Reading the interface: a minibinder on a SPASM domain-containing protein

The binder covers a mixed patch of its target, the 4Fe4S-binding SPASM domain-containing protein from Sulfolobaceae. One part is a strand with exposed backbone, the next a loop, and the last a helix offering oily and positively charged side chains. Every structure and every effect on binding described here comes from a prediction model, not from a laboratory test. Whether any of these designs really binds is unknown.

Target sequence: MVNLRPVFIPACLANPVDGILVYIKTGFSNEVLELLKRNGGNKSGERIADISPEGIVYPDQFTPIPIGNINNLKEIWDKPNDLVGKLRERWKYVKCSHCPFFTVCNGGLRGRALVAKGDLWEKDPSCYLDEILKYLEHSPQHFHYNINENNHHNGEHNYSS
Starting binder sequence: EKIYRFLFSGEEAEIEVFRDADGDYQLNLRLNESGMEVRVRGLKSESAAEDRIEKLKKSAEAN

Backbone model:
Amino acid sequence: MVNLRPVFIPACLANPVDGILVYIKTGFSNEVLELLKRNGGNKSGERIADISPEGIVYPDQFTPIPIGNINNLKEIWDKPNDLVGKLRERWKYVKCSHCPFFTVCNGGLRGRALVAKGDLWEKDPSCYLDEILKYLEHSPQHFHYNINENNHHNGEHNYSS
Amino acid sequence: EKIYRFLFSGEEAEIEVFRDADGDYQLNLRLNESGMEVRVRGLKSESAAEDRIEKLKKSAEAN
């Protein structure tokens, strides 16, 4: 067996909607969905941080808001400032937090929203999910059937397995 | 490449040294239990990488 140990760069550094498109194009593959869920989307300030060559700590390489210095990394992480605290509770602030795929993308890249729209809590401007969904509605027998009938079991939990 | 192991707040941590796509040295710090990952990018020499490793280790001892 080939060693397929997943390296978990990907969805937090790329466009998470690319992963959702793959999920759809593979016929709603449960294996792809589970990989996307395990990845969990953007984890800036929650599970990852980025440090510049100069030693400045950022929530990720795309979010240009310094949160500290390499020499104080433990303190920054254990006693988060207001921004890091909000990132760890981002479902409360991101405008698209009720999207069914939020658990997969975690709101996408907050840095893109900030740079493009001046608001850290806006929808990631690279999110093209609405275009995908509009296309699938144009072919309603396939997409409608999957959304309403096959992807629903949980009543109480509202998740898939 | 090289893997450096140490304790970060009592948790086992590893730093792995890579070359990134630009040919620069990069450090990936990972805490084994919590799963925190920290990246140091754009280091122009092995000695710069070693300096940053020492800073991460010293930061781990901060109270």

On the target, the strand runs from Ile48 to Ser52, with Arg47 before it and Pro53 after it. Gln61 lies nearby, the loop contributes Ile70, Asn71 and Asn72, and the helix brings Leu73, Lys74 and Trp77. The binder's strand 4 pairs with the target strand: its Glu37 and Arg39 form backbone-to-backbone hydrogen bonds, while Val38 and Val40 lay oily side chains on Ala49, Ile51 and Leu73. The binder's helix 1 covers the loop with Arg52, Lys55, Leu56 and Ser59, and its Phe8 meets the target helix. This starting design is the first current lead.

1. Q: Binder Arg41, in the loop after strand 4, forms a salt bridge with target Asp50, touches Gln61 and shares a backbone hydrogen bond with Ile51. Is binding impaired by swapping arginine 41 to glutamate?
A: Yes, badly impaired, by prediction. The model finds no dependable placement for the mutant. A likely reason is charge: glutamate is negative, as is Asp50, so attraction becomes repulsion. The starting design remains the current lead.

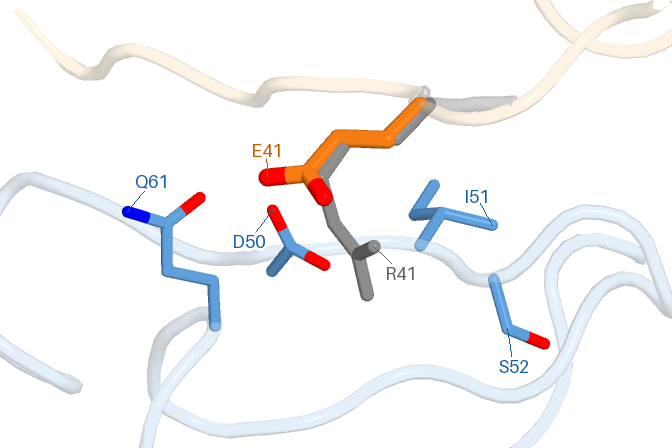
Close-up of arginine 41 to glutamate, with the old side chain gray, the new one orange, and target residues Asp50, Ile51, Ser52 and Gln61 blue. Here and below, any dashes link polar atoms that lie close in one sampled model; the description keeps to bonds found in a majority of the models.

2. Q: Four swaps come together: serine 9 to alanine, serine 34 to lysine, valine 40 to glutamine and lysine 58 to arginine. Ser9 touches target Lys74, Ser34 makes a backbone hydrogen bond to Arg47, Val40 covers Ile51, and Lys58 has no lasting contact. Could you give me your verdict: a help, a hindrance, or neither for binding the target?
A: A hindrance, and a large one, by prediction. Gln40 still touches Ile51 and adds hydrogen bonds to the backbone of Ile51 and Ser52, but Lys34 loses its partner and binder Ser59 loses its hydrogen bonds to Leu73 and Lys74. Those losses may matter, though the group can't be split. The lead is unchanged.

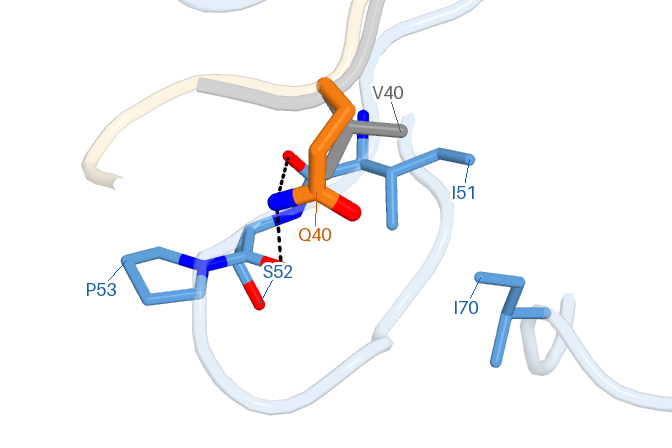
Close-up of valine 40 to glutamine, with target residues Ile51, Ser52, Pro53 and Ile70 drawn.

3. Q: Take valine 38 to tryptophan, valine 40 to histidine, serine 59 to valine and alanine 60 to leucine. Val38 lies on target Ala49, Ile51 and Leu73, and Val40 on Ile51. Ser59 touches Asn71 and hydrogen-bonds to the backbone of Leu73 and Lys74, while Ala60 just grazes Lys74. What are these swaps likely to do to binding?
A: Likely diminish it, by a plain margin. Trp38 reaches Trp77 as well, and His40 reaches Ile70, yet Val59 keeps only Asn71. Valine's side chain cannot hydrogen-bond, which may outweigh the added contact, but no single swap can be blamed. The mutant is set aside.

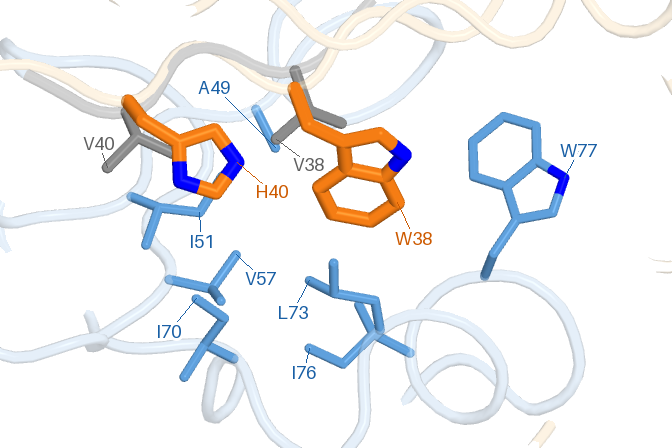
Close-up of valine 38 to tryptophan and valine 40 to histidine, with target residues Ala49, Ile51, Val57, Ile70, Leu73, Ile76 and Trp77 drawn.

4. Q: The next mutant combines glutamate 37 to valine, valine 40 to glutamate, arginine 52 to valine and leucine 56 to histidine. Glu37 pairs through its backbone with target Arg47 and Ala49, and Val40 covers Ile51. On helix 1, Arg52 hydrogen-bonds to the backbone of Pro53 and touches Ile70, as does Leu56. Tell me whether this variant gains or loses affinity for the target.
A: It loses affinity, heavily, according to the model, which cannot place the mutant reliably. Putting a charge at position 40, beside oily Ile51, is one plausible cause, but the four swaps are inseparable. The starting design is still the lead.

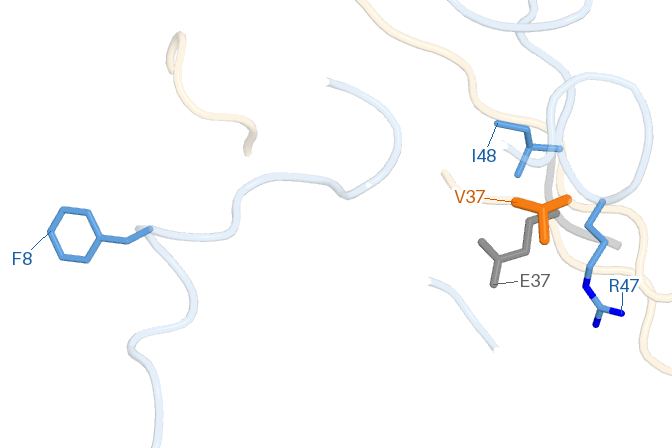
Close-up of glutamate 37 to valine, with target residues Phe8, Arg47 and Ile48 drawn.

5. Q: Ser59, on helix 1, touches target Asn71 and hydrogen-bonds to the backbone of Leu73 and Lys74. Serine 59 to leucine, alone: keep or toss, binding-wise?
A: Toss; binding is predicted to worsen greatly. No trustworthy pose emerges. Leucine is larger and its side chain cannot form hydrogen bonds, so the lost polar link is a likely reason. Ser59 stays.

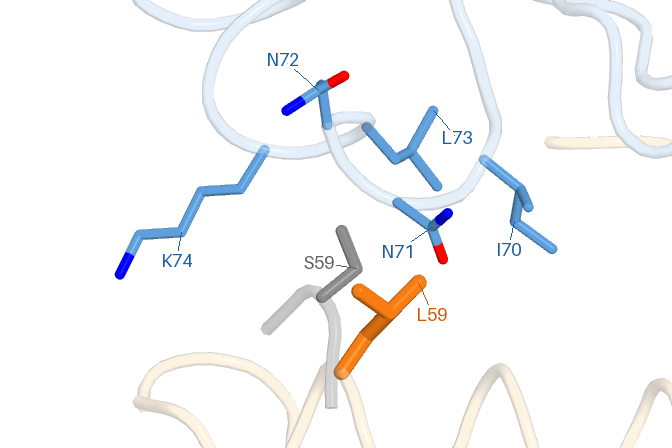
Close-up of serine 59 to leucine, with target residues Ile70, Asn71, Asn72, Leu73 and Lys74 drawn.

6. Q: Is binding impaired by arginine 39 to threonine, valine 40 to glutamine, isoleucine 53 to valine and alanine 60 to glycine together? Arg39 pairs by backbone with target Ala49 and Ile51, Val40 covers Ile51, Ile53 has no lasting target contact, and Ala60 only brushes Lys74.
A: Yes, severely impaired, by prediction. Thr39 keeps the backbone pairing, and Gln40 gains a hydrogen bond to the backbone of Ser52. Elsewhere, though, Phe8 loses Leu73, Arg41 loses its backbone bond to Ile51, and Ser59 loses Lys74. A polar side chain on oily Ile51 may contribute, but the group hides each share. None of these swaps is carried forward.

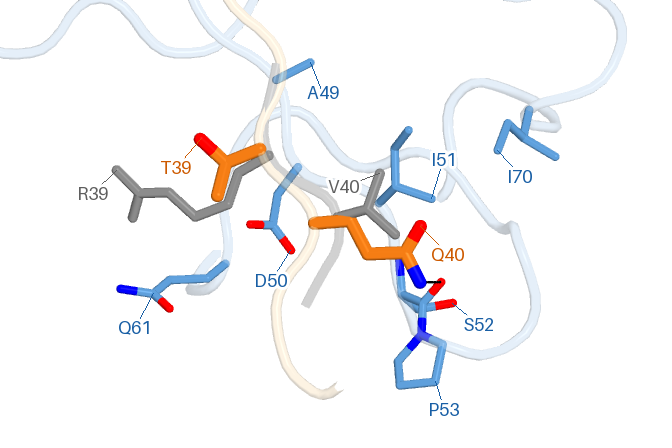
Close-up of arginine 39 to threonine and valine 40 to glutamine, with target residues Ala49, Asp50, Ile51, Ser52, Pro53, Gln61 and Ile70 drawn.

7. Q: Lys55, on helix 1, rests against target Ile70. Could you give me your verdict on lysine 55 to glutamine: a help, a hindrance, or neither for binding the target?
A: Neither, really; the prediction is about level. Gln55 keeps Ile70 and adds a hydrogen bond to Asn71. The gain brings no visible benefit, which suggests that lysine's positive charge isn't essential here. With nothing won, the lead keeps Lys55.

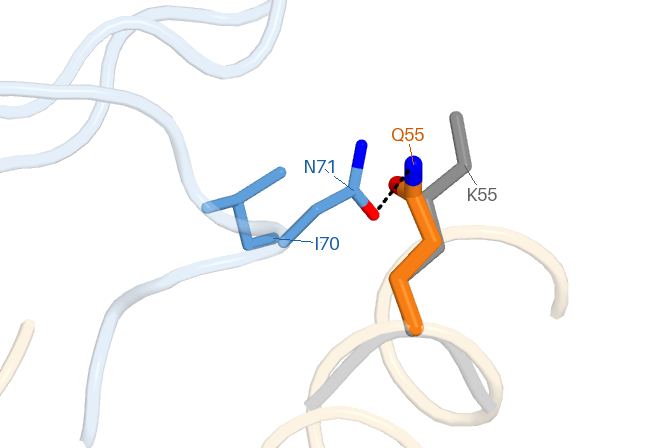
Close-up of lysine 55 to glutamine, with target residues Ile70 and Asn71 drawn.

8. Q: Phe8, on strand 1, lies against target Leu73 and Lys74. What's phenylalanine 8 to tryptophan likely to do to binding?
A: Likely enhance it, plainly. Trp8 touches the same two residues, while Arg41 loses its contact with Gln61. The contact list alone doesn't explain the gain; tryptophan's larger aromatic surface over Leu73 and Lys74 is a reasonable inference. This mutant becomes the current lead, so Trp8 is carried forward.

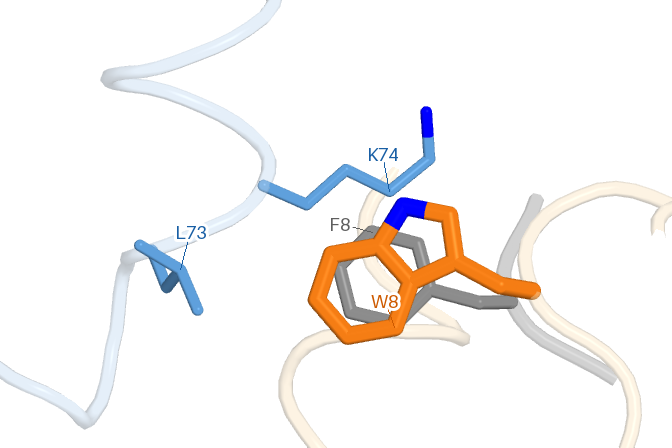
Close-up of phenylalanine 8 to tryptophan, with target residues Leu73 and Lys74 drawn.

9. Q: Val40, on strand 4, covers target Ile51. Tell me whether the valine 40 to aspartate variant gains or loses affinity for the target.
A: It loses affinity, by a large predicted margin. Asp40 still touches Ile51, but the whole pose shifts. Arg52 gains a hydrogen bond to the backbone of Ser52, while Ser59 loses those to Leu73 and Lys74. A negative charge suits oily Ile51 poorly, which is the likely reason. Val40 stays.

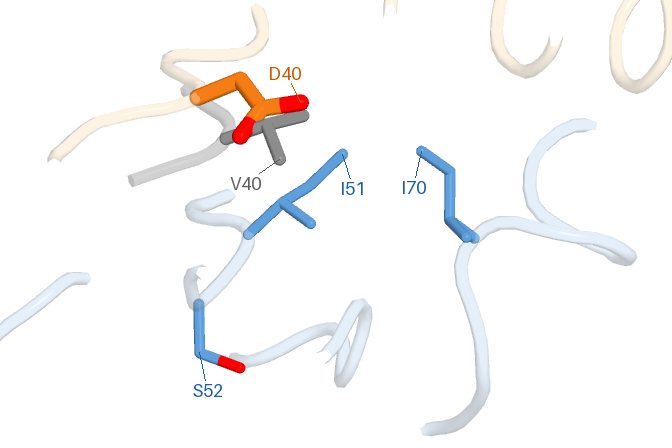
Close-up of valine 40 to aspartate, with target residues Ile51, Ser52 and Ile70 drawn.

10. Q: In the current lead, Ser9, in the loop after strand 1, hydrogen-bonds to target Lys74. Serine 9 to tryptophan: keep or toss, binding-wise?
A: Toss; binding is predicted to worsen greatly, with no pose the model can stand behind. Tryptophan is far bulkier than serine, so crowding near Lys74 is a plausible cause. The lead keeps Ser9.

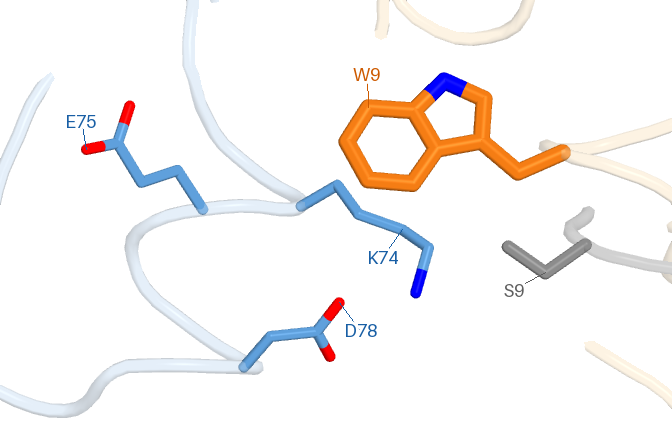
Close-up of serine 9 to tryptophan, with target residues Lys74, Glu75 and Asp78 drawn.

11. Q: Is binding impaired by serine 34 to arginine, methionine 36 to valine, arginine 52 to histidine and serine 59 to aspartate together? Ser34 grazes target Arg47 and Met36 lies on Trp77. Arg52 hydrogen-bonds to the backbone of Pro53 and touches Ile70, and Ser59 hydrogen-bonds to the backbone of Leu73 and Lys74.
A: No, it's preserved at about the same predicted level. Arg34 forms a salt bridge with Asp78, and Val36 touches Arg47 and Trp77. His52 keeps both of its predecessor's contacts, and Asp59 keeps its hydrogen bonds while touching Asn71 and Asn72. Ser9, however, loses Lys74. Why the added contacts bring no gain isn't clear. The lead doesn't change.

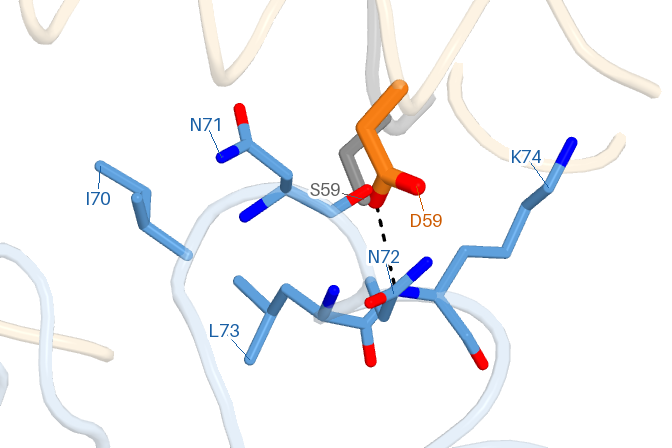
Close-up of serine 59 to aspartate, with target residues Ile70, Asn71, Asn72, Leu73 and Lys74 drawn.

12. Q: Consider serine 9 to lysine, phenylalanine 18 to tyrosine, valine 40 to glutamine and serine 45 to threonine. Ser9 hydrogen-bonds to target Lys74 and Val40 covers Ile51; Phe18 and Ser45 have no lasting target contact. Could you give me your verdict: a help, a hindrance, or neither?
A: A hindrance, and a large one, by prediction. Lys9 touches Lys74 without the hydrogen bond, and Gln40 adds one to the backbone of Ser52. Two positive charges meeting at Lys74 could hurt, but the swaps can't be told apart. All four are dropped.

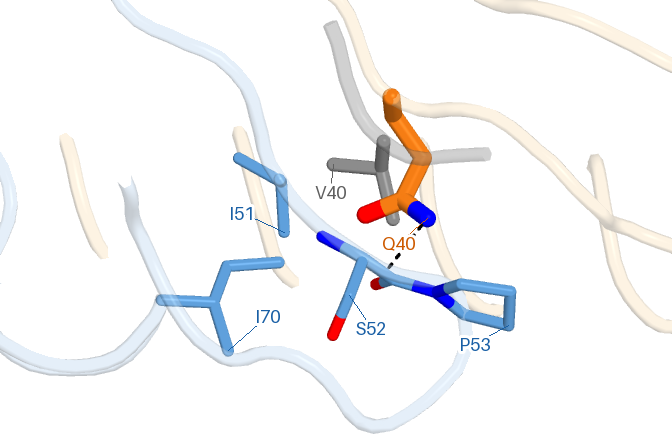
Close-up of valine 40 to glutamine, with target residues Ile51, Ser52, Pro53 and Ile70 drawn.

13. Q: In the current lead, Arg39, on strand 4, pairs by backbone with target Ala49 and Ile51, and its side chain forms a salt bridge with Asp50 and a hydrogen bond to Gln61. What's arginine 39 to lysine likely to do to binding?
A: Likely nothing much. Lys39 keeps the backbone pairing but loses both side-chain links. Arg41 picks up Gln61 while losing its contact with Asp50, and Leu43 now touches Pro53. The side-chain links of Arg39 therefore seem dispensable. Arg39 remains for now.

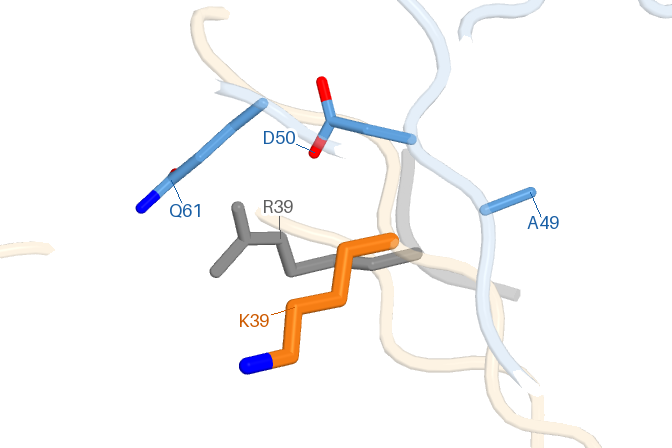
Close-up of arginine 39 to lysine, with target residues Ala49, Asp50 and Gln61 drawn.

14. Q: This mutant joins serine 9 to glycine, arginine 39 to threonine, isoleucine 53 to valine and alanine 62 to glutamine. Ser9 hydrogen-bonds to target Lys74, Arg39 holds the contacts just described, Ile53 has no lasting contact, and Ala62 grazes Lys74. Tell me whether the variant gains or loses affinity for the target.
A: It gains affinity, plainly, by prediction. Gly9 merely grazes Lys74, and Thr39 retains only the backbone pairing. Gln62 hydrogen-bonds to the backbone of Asn71, and its own backbone bonds to Lys74. Those new polar links may help, but the credit can't be divided. All four swaps join Trp8 in the new current lead.

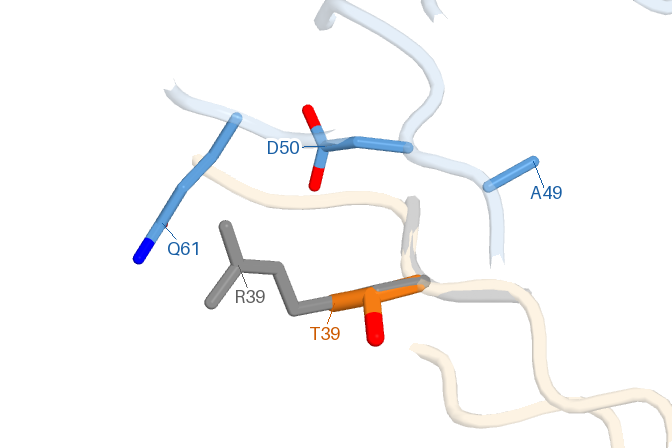
Close-up of arginine 39 to threonine, with target residues Ala49, Asp50 and Gln61 drawn.

15. Q: Leu56, on helix 1, rests on target Ile70. Leucine 56 to isoleucine: keep or toss, binding-wise?
A: Either. Binding is predicted to be about unaffected. Ile56 touches Ile70 and also Leu73, while Val38 loses Leu73 and Ser59 loses one hydrogen bond there. The two side chains are similarly oily and equal in size, which fits the level result. The lead keeps Leu56.

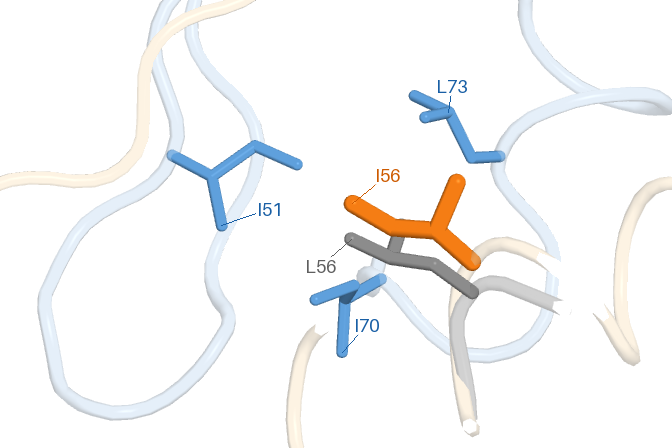
Close-up of leucine 56 to isoleucine, with target residues Ile51, Ile70 and Leu73 drawn.

16. Q: Is binding impaired by leucine 29 to methionine, serine 34 to methionine, arginine 41 to tyrosine and lysine 55 to arginine together? Leu29 grazes target Leu73 and Ser34 grazes Arg47. Arg41 has a salt bridge with Asp50 and a hydrogen bond to Gln61, and Lys55 touches Ile70.
A: Yes, severely impaired, by prediction, and the mutant has no reliable pose. Tyrosine lacks the positive charge that pairs with Asp50, a likely contributor, though the other three swaps may share the blame. The lead stands.

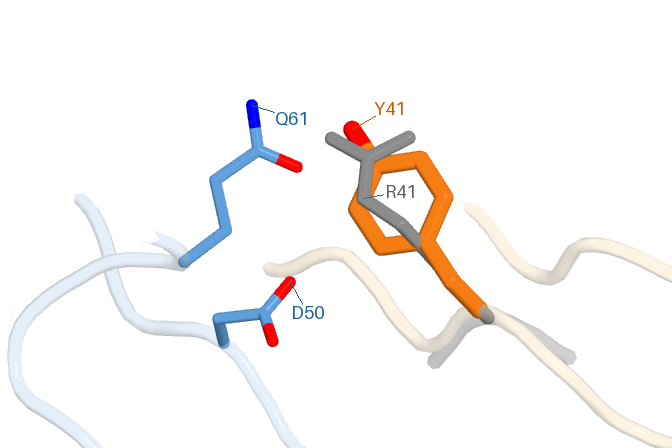
Close-up of arginine 41 to tyrosine, the variant laid onto the earlier design's pose, with target residues Asp50 and Gln61 drawn.

17. Q: Now leucine 29 to valine, glutamate 37 to lysine, arginine 52 to asparagine and alanine 60 to leucine. Leu29 grazes target Leu73, and Glu37 pairs by backbone with Arg47 and Ala49. Arg52 hydrogen-bonds to the backbone of Pro53 and touches Ile70, and Ala60 grazes Lys74. Could you give me your verdict: a help, a hindrance, or neither?
A: A hindrance, and a large one, by prediction. Lys37 keeps the backbone pairing and Leu60 settles on Leu73 and Lys74, but Asn52 loses Pro53 and just grazes Ile70. Asparagine's shorter side chain may explain that loss, though not necessarily the whole result. The mutant is rejected.

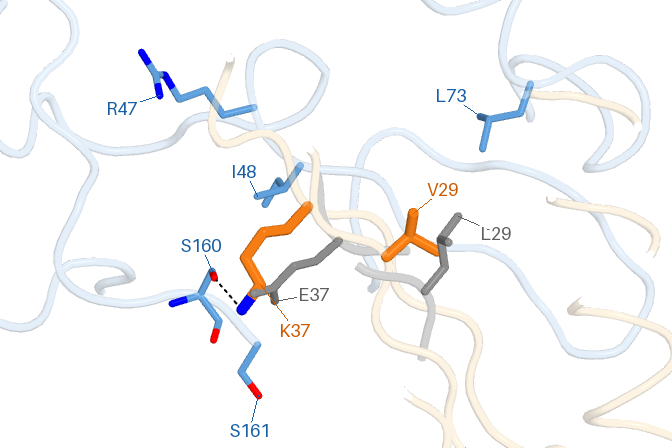
Close-up of glutamate 37 to lysine and leucine 29 to valine, with target residues Arg47, Ile48, Leu73, Ser160 and Ser161 drawn.

18. Q: Last in this group of four come valine 38 to serine, leucine 43 to isoleucine, arginine 52 to asparagine and serine 59 to leucine. Val38 covers target Ala49, Ile51 and Leu73, and Leu43 touches Pro53. Arg52 holds Pro53 and Ile70, and Ser59 hydrogen-bonds to the backbone of Leu73 and Lys74. What are they likely to do to binding?
A: Likely diminish it, greatly. No pose can be trusted. Leucine 59 again gives up serine's hydrogen-bonding group, a probable part of the trouble, but the other swaps can't be cleared. The lead is kept.

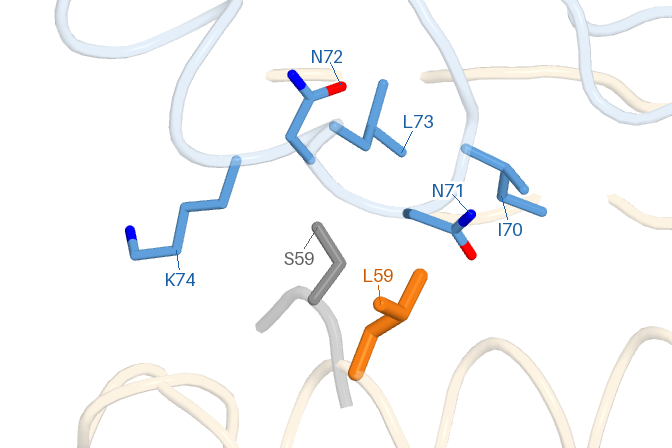
Close-up of serine 59 to leucine, with target residues Ile70, Asn71, Asn72, Leu73 and Lys74 drawn.

The overall best is the mutant from question 14, predicted to bind far better than the starting design. It carries Trp8, Gly9, Thr39, Val53 and Gln62.

Best binder sequence: EKIYRFLWGGEEAEIEVFRDADGDYQLNLRLNESGMEVTVRGLKSESAAEDRVEKLKKSAEQN

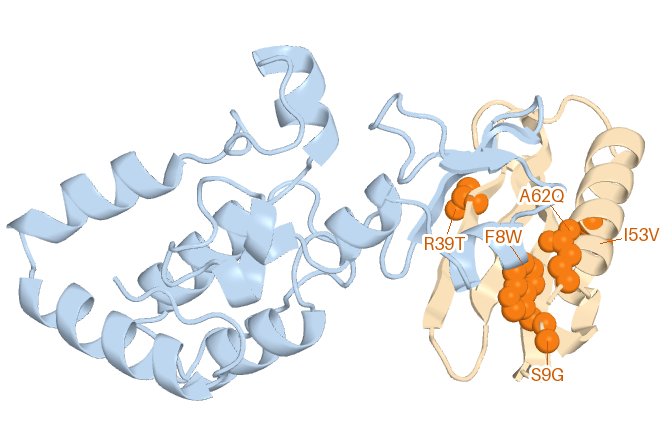
The whole final complex, with the target pale blue, the binder pale orange, and side chains that differ from the start shown as orange spheres.

What does this target want from a binder? The predictions favor a strand that pairs with the backbone of Arg47, Ala49 and Ile51, with oily side chains facing out beside it. Position 40 should stay valine: aspartate alone is costly, and every mutant with glutamine, glutamate or histidine there also falls behind, though always in company. Val38 looks worth keeping on similar, less certain grounds.

Position 41 wants a positive charge facing Asp50; glutamate alone is very costly. Position 39 is freer, since lysine matches arginine and threonine sits in the best design. Position 8 favors a broad aromatic over Leu73 and Lys74. Position 9 should avoid tryptophan's bulk, and glycine is accepted there.

On helix 1, position 59 needs a small side chain able to hydrogen-bond to the backbone of Leu73 and Lys74: serine works, aspartate is tolerated within a group, and leucine alone is harmful. Position 56 should be oily, with leucine and isoleucine equivalent. Position 55 accepts lysine or glutamine. Position 52 seems to want a side chain that reaches Pro53, as arginine and histidine do, though this was never tested alone. Gln62 may add useful hydrogen bonds near Asn71 and Lys74, but its share of the gain remains unproven.